# Designing a nanobody against a TusA family sulfurtransferase

The target is a TusA family sulfurtransferase from Gammaproteobacteria. The site spans several strands and their neighbouring loops.

Target sequence: MTTPDGTPAAGIAPDFDRTLDVRAMNCPLPILRTKAEFARMQVGQVLKVVFQQAEYVRELEMFARQTGNRVVRNGPEDDHHAAWIQKA

Starting nanobody: QVQLVESGGGLVQPGGSLRLSCAASGFTLTSFNMYWVRQAPGKGPEWLSHMSISGKTIKYTDSVKGRFTISRDNAKNTLYLQMNSLKPDDTAVYYCVAEDISSTNGKYWGQGTQVTVSS

The predicted pose of the binder on its target:
Amino acid sequence: MTTPDGTPAAGIAPDFDRTLDVRAMNCPLPILRTKAEFARMQVGQVLKVVFQQAEYVRELEMFARQTGNRVVRNGPEDDHHAAWIQKA
Amino acid sequence: QVQLVESGGGLVQPGGSLRLSCAASGFTLTSFNMYWVRQAPGKGPEWLSHMSISGKTIKYTDSVKGRFTISRDNAKNTLYLQMNSLKPDDTAVYYCVAEDISSTNGKYWGQGTQVTVSS
């Protein structure tokens, strides 16, 4: 759920439109697949990326910064991690 | 083939309680992330609660924390939302949502059940 100013609502599970599971992928596939998904998305839509190692959030944040997109939330989920990236 | 059917909604007085059920078919609940989402008239969806695939991660949004409890019965393949201390602001259509994280478009919604909190 996105607030009126375009900021996703704080909470336990932000709105997301598509999911991409990269847990079984090696670099550079996670970023390439993330780019491919964003190419198919509309501005304002959110991609949920599921990844194994928590430190990978830094790569996703750098990707988002470099492409003008925004990581709106990240955190643990079971024995893995998730990040929500909004297309701007 | 994936289907979710919510039930248990209705009219209740403020301070009352309801238990919502979400009967799942076409998949096993323990294979998907499960959520409760509500949509009040004239508002966007609000994602209330999450139960992860393993059940290890359970989260609630601040507006319902302490009042609502998510649970599941794996033998019945059914997700529940126990709602206590209901307020008029809880009036909404309540949906369960299933997420298959292995699929790009693996998000599935039920039809919703109406909850109305009014004196």
């Amino acid at each position: 759920m996105t607030t009126p100013d375009g900021t996703p609502a704080a909470g336990i599970a932000p709105d997301f439109d598509r999911t991409l599971d990269v847990r079984a992928m090696n670099c550079p596939l996670p970023i390439l697949r993330t780019k491919a998904e964003f190419a198919r998305m509309q501005v304002g839509q959110v991609l949920k990326v599921v990844f194994q190692q928590a430190e990978y959030v830094r790569e996703l944040e750098m990707f988002a910064r470099q492409t003008g997109n925004r990581v709106v939330r990240n955190g643990p989920e079971d024995d893995h991690h998730a990040a929500w990236i909004q297309k701007a | 083939q994936v289907q979710l059917v919510e039930s248990g909604g209705g009219l209740v007085q403020p301070g009352g309680s309801l238990r919502l059920s979400c009967a799942a078919s076409g998949f096993t609940l323990t294979s998907f992330n499960m959520y409760w989402v509500r949509q009040a008239p004239g508002k966007g969806p609000e994602w209330l609660s999450h139960m992860s695939i393993s059940g290890k991660t359970i989260k609630y949004t601040d507006s319902v924390k302490g009042r609502f409890t998510i649970s599941r019965d794996n033998a019945k393949n059914t997700l529940y939302l126990q709602m206590n201390s209901l307020k008029p602001d809880d009036t909404a259509v309540y949906y369960c949502v299933a997420e298959d994280i292995s699929s790009t478009n693996g998000k599935y919604w039920g039809q919703g059940t109406q909850v109305t909190v009014s004196s």

All structures and binding effects here are computed, not measured. Numbering runs sequentially along each chain, not by an antibody scheme. Replacements always belong to the binder, and each variant is compared with the parent, the best design so far.

## The binding loops and the centre of the site

Q: Do p.Ser52Asn, p.Ile101Trp and p.Ser102Lys together hurt or help predicted binding?

A: They hurt it badly, leaving no reliable pose. In the parent, Ser52 hydrogen-bonds to target Asp78, Ile101 rests against target Thr19 and Val50, and Ser102 grazes target Asp21. Tryptophan may be too bulky, but its effect is not isolated.

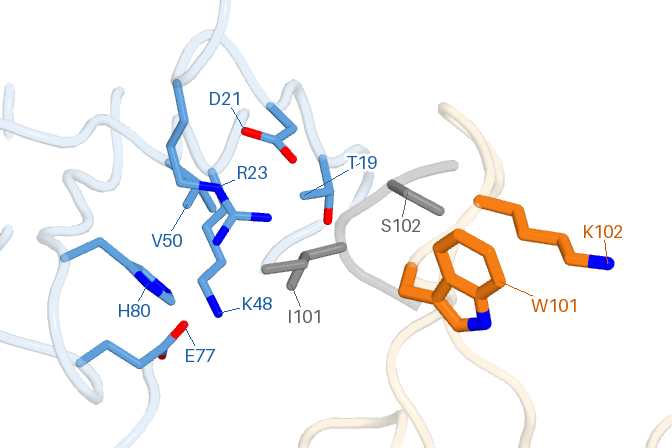
p.Ile101Trp and p.Ser102Lys overlaid on the parent's pose near target Thr19, Asp21 and Val50, with old side chains gray, new ones orange and target residues blue. Each close-up shows one of several predicted models, with close polar atoms joined by dashes; a bond that most other predictions lack is treated as absent in the text.

Q: Can p.Tyr35Glu with p.Ser102Asn be regarded as beneficial in the model?

A: No, the pair is strongly detrimental, and placement becomes uncertain. Tyr35 in CDR1 lies against target Phe16 and hydrogen-bonds to target Lys48, whereas Ser102 makes little contact. A negative charge may be unwelcome beside that aromatic ring.

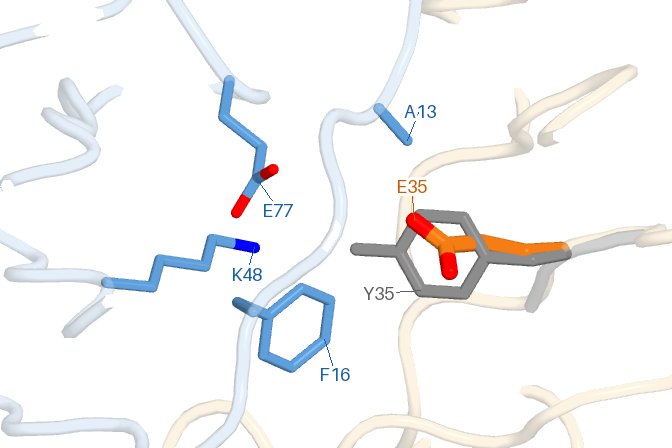
p.Tyr35Glu overlaid on the parent's pose, with target Phe16, Lys48 and Glu77.

Q: If built, would a variant with p.Ile53Met, p.Ser54Gly and p.Ser102Ala outbind the parent?

A: Probably not; it is predicted to fall far short and has no dependable pose. The backbones of binder residues 53 and 54 hydrogen-bond to target Asp78, as does the Ser54 hydroxyl. Glycine removes that hydroxyl and might make CDR2 floppier, though the other replacements could contribute.

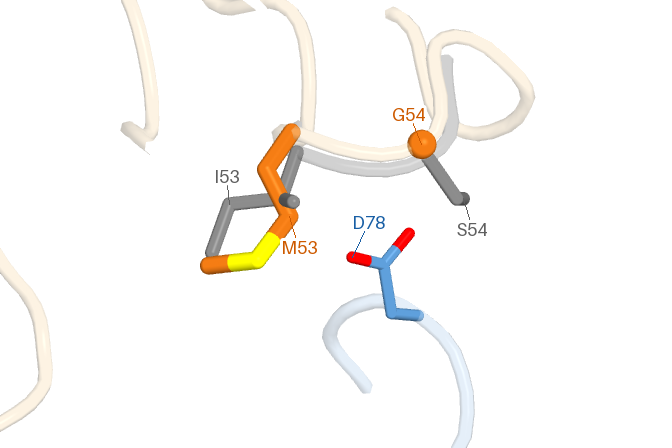
p.Ile53Met and p.Ser54Gly overlaid on the parent's pose beside target Asp78.

Q: What does p.His50Trp do to the modelled interaction?

A: It loosens it greatly, and no convincing complex emerges. Binder His50 sits against target Glu77, where the larger, less polar indole probably does not fit.

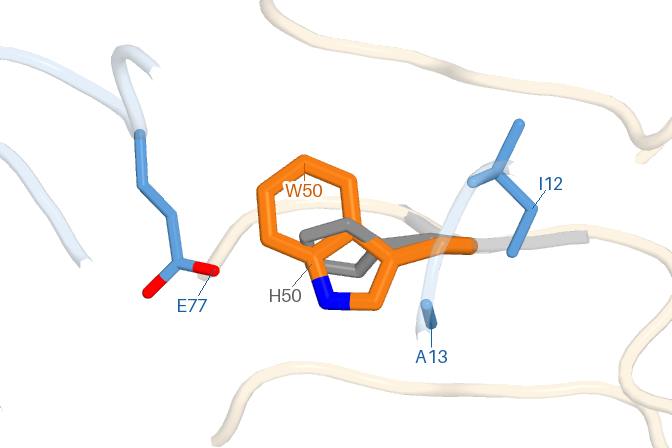
p.His50Trp overlaid on the parent's pose, with target Ile12, Ala13 and Glu77.

## The acidic loop and the Phe16 edge

Q: Does p.Ser54Lys reduce predicted binding?

A: No, it increases it, and this variant becomes the parent. Lys54 keeps the backbone hydrogen bond to target Asp78, trades the hydroxyl's bond for packing, and forms a salt bridge with target Asp79. Binder Lys56 also engages both aspartates, while Asn105 loses its hydrogen bond to target Arg18. A long, positive side chain appears to suit this acidic loop.

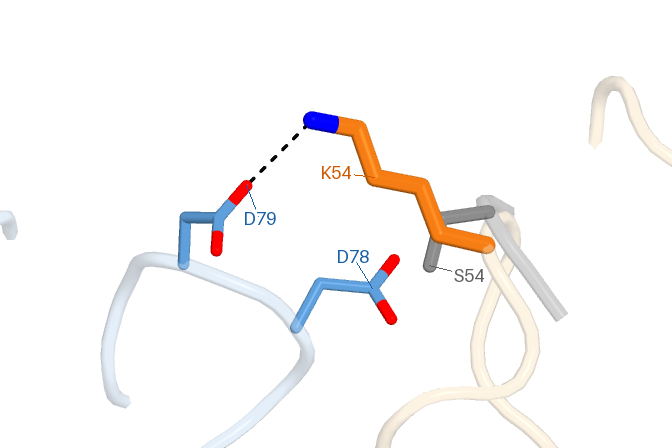
p.Ser54Lys beside target Asp78 and Asp79.

Q: Do p.Ile53Ala, p.Lys59Asp and p.Asn105Phe hurt or help predicted binding?

A: They help greatly, and all are carried forward. Ala53 retains the backbone bond to target Asp78. Lys59 only brushes target Arg73 and Pro76, whereas Asp59 settles against target Gly11 and Ile12. Phe105 lies against target Arg18, where Asn105 has no lasting contact, although binder Glu99 loses a hydrogen bond to target Thr19. Aromatic rings pair well with arginine, but no replacement can be credited alone.

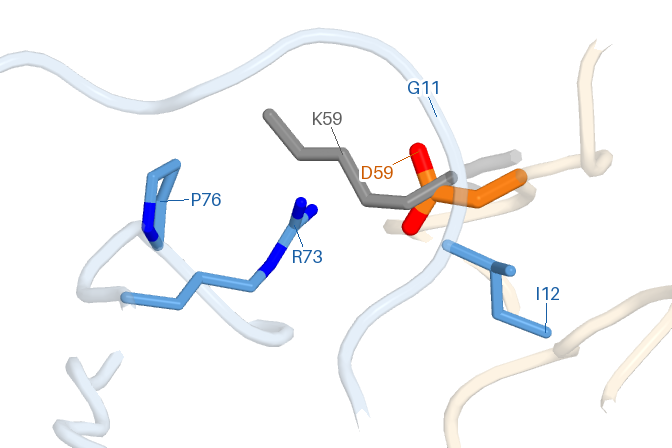
p.Lys59Asp with target Gly11, Ile12, Arg73 and Pro76.

Q: Can p.Ala53Tyr, p.Lys56Arg and p.Lys107Trp be regarded as beneficial in the model?

A: No, they are highly detrimental. Tyr53 loses the backbone bond to target Asp78, while Arg56 keeps most of lysine's contacts. Trp107 reaches target Arg18, Thr19 and Lys48 but gives up the salt bridge to target Asp15 and the bond to the target's Phe16 backbone. The binder shifts and loses packing on target Ile12 and Asp15, which the new contacts apparently cannot offset.

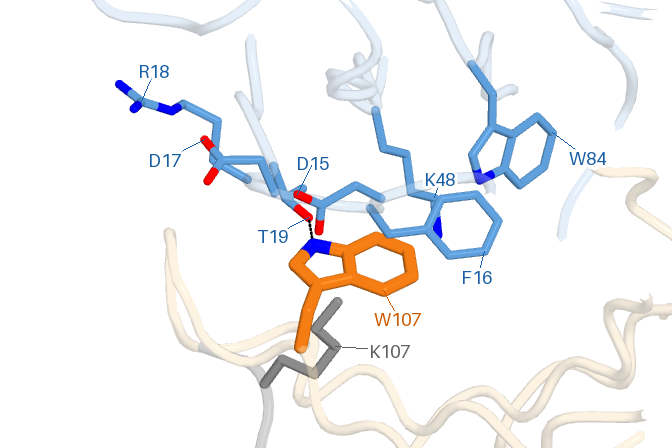
p.Lys107Trp among target Asp15, Phe16, Arg18, Thr19 and Lys48.

Q: If built, would a variant with p.Thr57Pro and p.Lys107Arg outbind the parent?

A: Probably not; its predicted binding is much weaker. Arg107 preserves lysine's contacts and adds packing on target Asp17. Pro57 loses threonine's hydrogen bond to the target's Asp78 backbone, and neighbouring Lys56 loses its backbone bond and packing on the acidic loop. Proline, rigid and unable to donate a hydrogen bond, is the likelier cause.

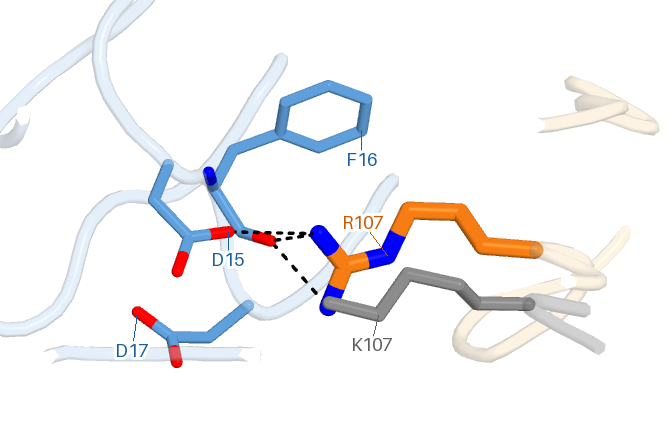
p.Lys107Arg beside target Asp15, Phe16 and Asp17.

## CDR3 and the flanks of the site

Q: What do p.Lys54Ala, p.Glu99Tyr and p.Ile101Val do to the modelled interaction?

A: They loosen it sharply, leaving the pose unresolved. The parent's salt bridges from Lys54 to target Asp79 and from Glu99 to target Lys48 become impossible, and valine offers target Val50 less surface. Any of these could matter.

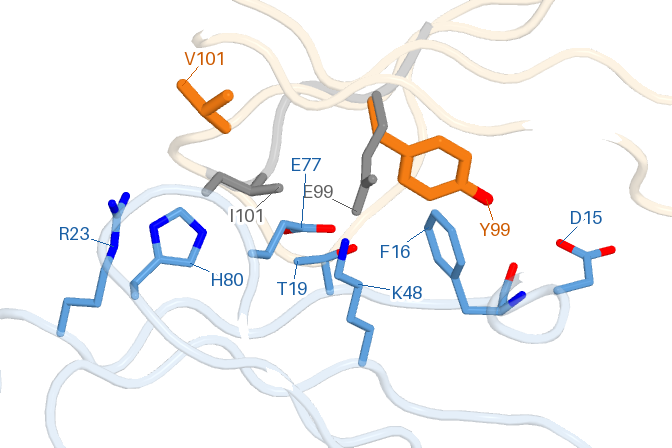
p.Glu99Tyr and p.Ile101Val overlaid on the parent's pose, with target Phe16, Thr19, Lys48 and Glu77.

Q: Do p.Tyr35Leu, p.Gly55Tyr and p.Ser103Tyr reduce predicted binding?

A: Yes, severely, and the binder cannot be placed reliably. All the original residues make only glancing contact in this parent, so lost contacts do not explain the result. Replacing glycine might strain the CDR2 turn.

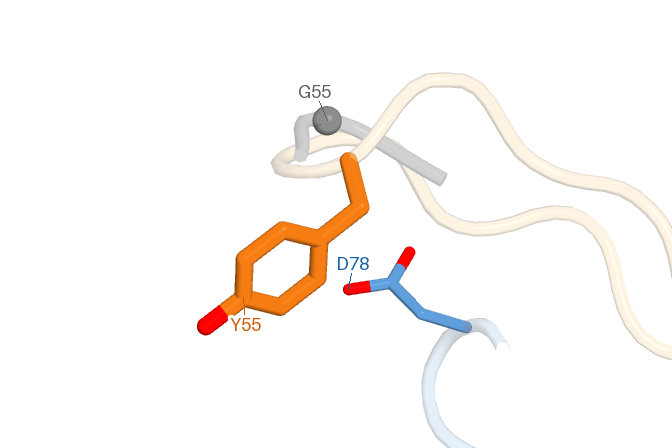
p.Gly55Tyr near target Asp78.

Q: Does p.Lys107Ala hurt or help predicted binding?

A: It hurts greatly, with no trustworthy pose remaining. Lys107 forms a salt bridge with target Asp15, lies along target Phe16 and hydrogen-bonds to its backbone. Alanine has neither the reach nor the charge, so this lone replacement suggests that the lysine is an anchor.

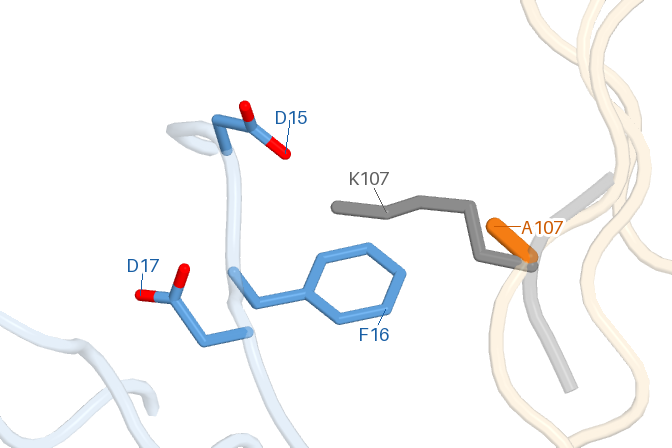
p.Lys107Ala overlaid on the parent's pose, with target Asp15, Phe16 and Asp17.

Q: Can p.Gly55Arg, p.Asp59Trp and p.Thr104His be regarded as beneficial in the model?

A: No, they are very detrimental. Arg55, like glycine, only skims target Asp78, and Trp59 leaves target Gly11 and Ile12 for Arg73. His104 loses threonine's packing on target Arg18 and its backbone pairing with target Thr19. In the shifted pose, binder Tyr35 and His50 gain contacts, but Phe105 also leaves Arg18, suggesting that CDR3 has come away from the strand.

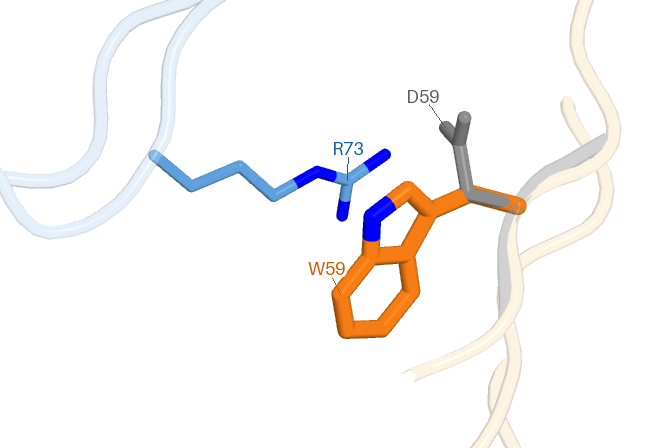
p.Asp59Trp near target Arg73, with the parent overlaid on the new pose.

## CDR2 and the surface around Glu77

Q: If built, would a variant with p.Thr57Asn and p.Ser102Lys outbind the parent?

A: Most likely yes, according to the prediction, and it becomes the parent. Thr57 hydrogen-bonds to the target's Asp78 backbone; Asn57 also bonds to the Pro76 backbone and rests against target Glu77, which binder His50 leaves. Lys102 only grazes target Asp21 and Arg23. The amide seems the likelier source of the gain, though it is not isolated.

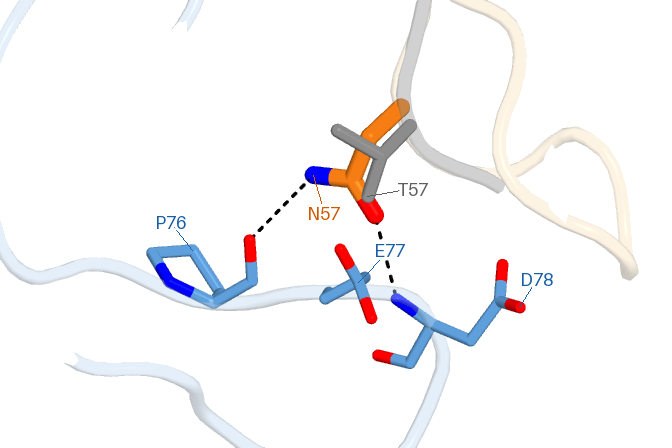
p.Thr57Asn beside target Pro76, Glu77 and Asp78.

Q: What do p.Asn33Asp, p.Tyr35Arg and p.Ile101Glu do to the modelled interaction?

A: They loosen it drastically, and no credible pose remains. Asn33 hydrogen-bonds to target Glu77, which aspartate would probably repel. Arg35 brings positive charge near target Lys48, and Glu101 puts a charge where isoleucine meets hydrophobic target Val50. Each is a plausible mismatch.

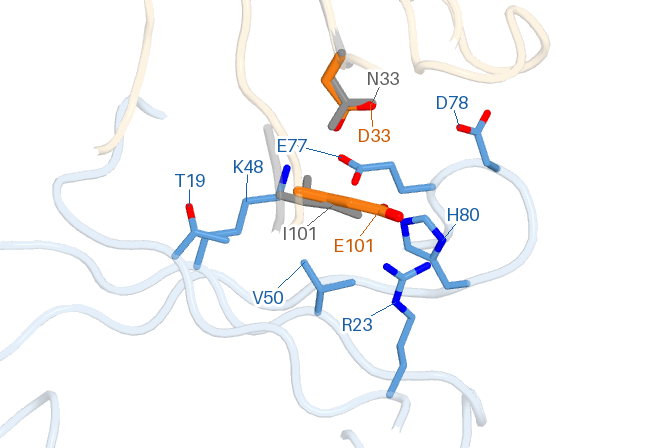
p.Ile101Glu and p.Asn33Asp overlaid on the parent's pose, with target Val50, Glu77 and Asp78.

Q: Do p.Lys54His and p.Ile101Tyr reduce predicted binding?

A: Yes, by a wide margin. His54 keeps lysine's contacts with target Asp78 but loses the salt bridge to target Asp79. Tyr101 still meets target Val50 and adds His80. The missing charge, the added bulk or both may be responsible.

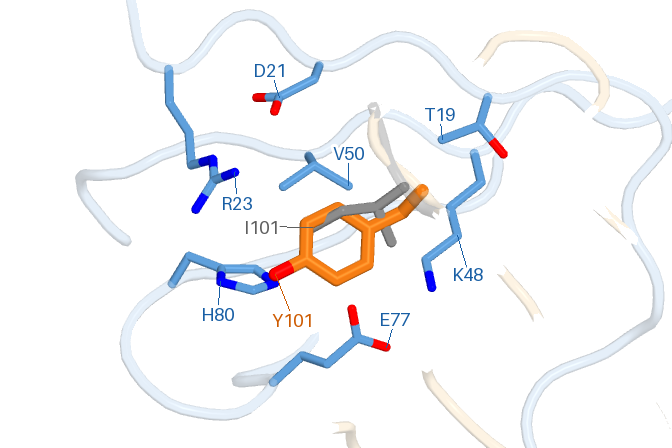
p.Ile101Tyr with target Thr19, Val50 and His80.

Q: Do p.Gly55Asn, p.Asn57Ile and p.Thr104Trp hurt or help predicted binding?

A: They hurt heavily, and the placement is doubtful. Gly55 has little contact to lose, but isoleucine cannot reproduce the Asn57 amide's bonds to the target backbone. Tryptophan may also crowd the spot where Thr104 meets target Arg18 and Thr19.

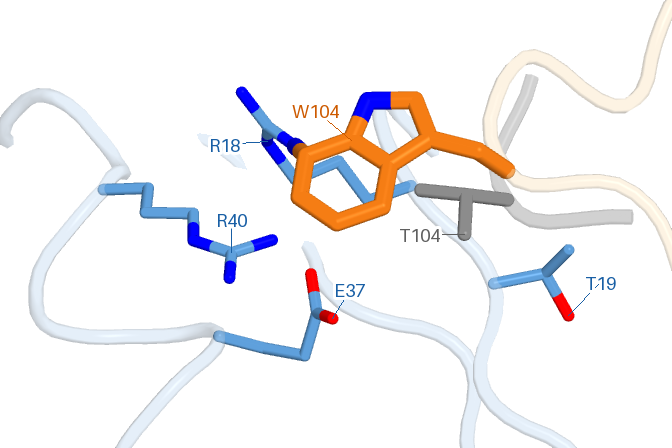
p.Thr104Trp overlaid on the parent's pose, with target Arg18, Thr19, Glu37 and Arg40.

Q: Can p.Tyr35Phe be regarded as beneficial in the model?

A: No, it is inconsequential, and the parent stays. Tyr35 here only brushes target Ile12, Phe16 and Lys48, and Phe35 brushes just Ile12. The hydroxyl seems dispensable in this parent.

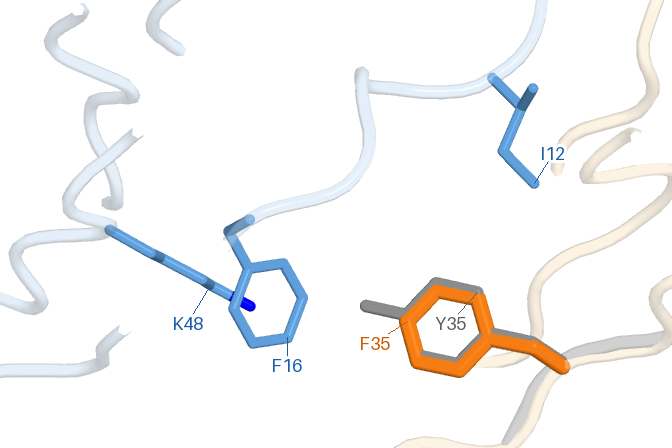
p.Tyr35Phe near target Ile12, Phe16 and Lys48.

Q: If built, would the p.Asn57Tyr variant outbind the parent?

A: Probably not; it is predicted to fall short. Tyr57 lies across target Pro76, Glu77 and Asp78 but loses asparagine's hydrogen bonds to their stretch of backbone. Packing appears to be an incomplete substitute for those bonds.

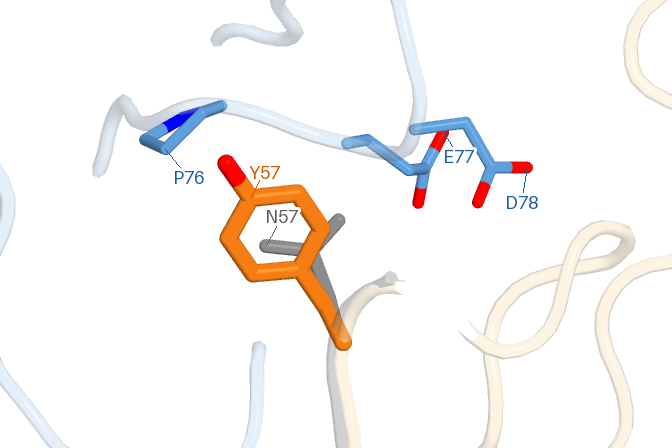
p.Asn57Tyr against target Pro76, Glu77 and Asp78.

Q: What does p.Glu99Leu do to the modelled interaction?

A: It loosens it greatly, leaving no reliable pose. Glu99 rests against target Phe16 and Lys48 and forms a salt bridge with the latter. Leucine removes a like charge near target Glu77, but losing the bridge apparently costs much more.

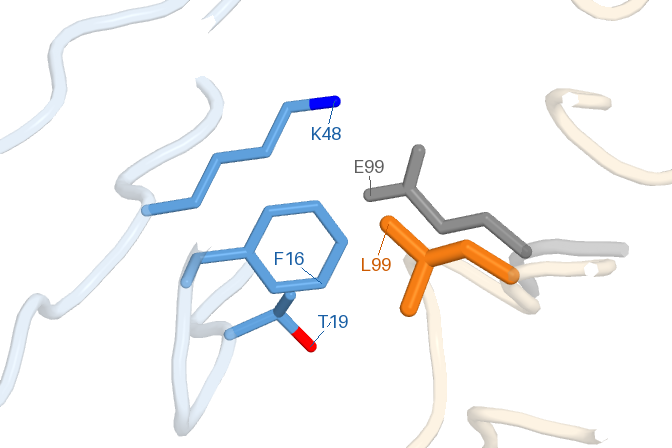
p.Glu99Leu overlaid on the parent's pose, with target Phe16, Thr19 and Lys48.

## The interface as a whole

The best design carries p.Ile53Ala, p.Ser54Lys, p.Thr57Asn, p.Lys59Asp, p.Ser102Lys and p.Asn105Phe. It is predicted to bind far better than the starting nanobody, with a confidently modelled interface.

Final sequence: QVQLVESGGGLVQPGGSLRLSCAASGFTLTSFNMYWVRQAPGKGPEWLSHMSAKGKNIDYTDSVKGRFTISRDNAKNTLYLQMNSLKPDDTAVYYCVAEDIKSTFGKYWGQGTQVTVSS

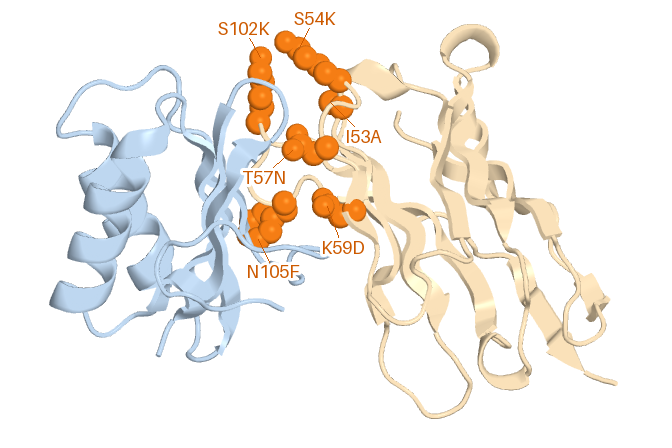
The final complex, with the target pale blue, the binder pale orange and side chains that differ from the start as orange spheres.

At the target's acidic loop, the predictions favor a CDR2 that hydrogen-bonds to Asp78 through Ser52 and its own backbone, with lysines at 54 and 56 reaching Asp79. They favor a compact hydrogen-bond donor at binder position 57, while Asn33 bonds to target Glu77.

In CDR3, they favor an acid at 99 for target Lys48 and a long, positive side chain at 107 for target Asp15 and Phe16. With less direct evidence, they favor keeping Ile101 against target Val50, Thr104 paired with target Thr19, and Phe105 on target Arg18, along with Ala53 and Asp59 in CDR2.

The predictions argue against tryptophan at binder position 50, tyrosine at 57, and stripping the charge from 99 or 107. Position 35 accepts either tyrosine or phenylalanine. Replacing Gly55, Ile101 or Thr104, or putting proline at 57, looks risky, although these replacements appear only in combinations.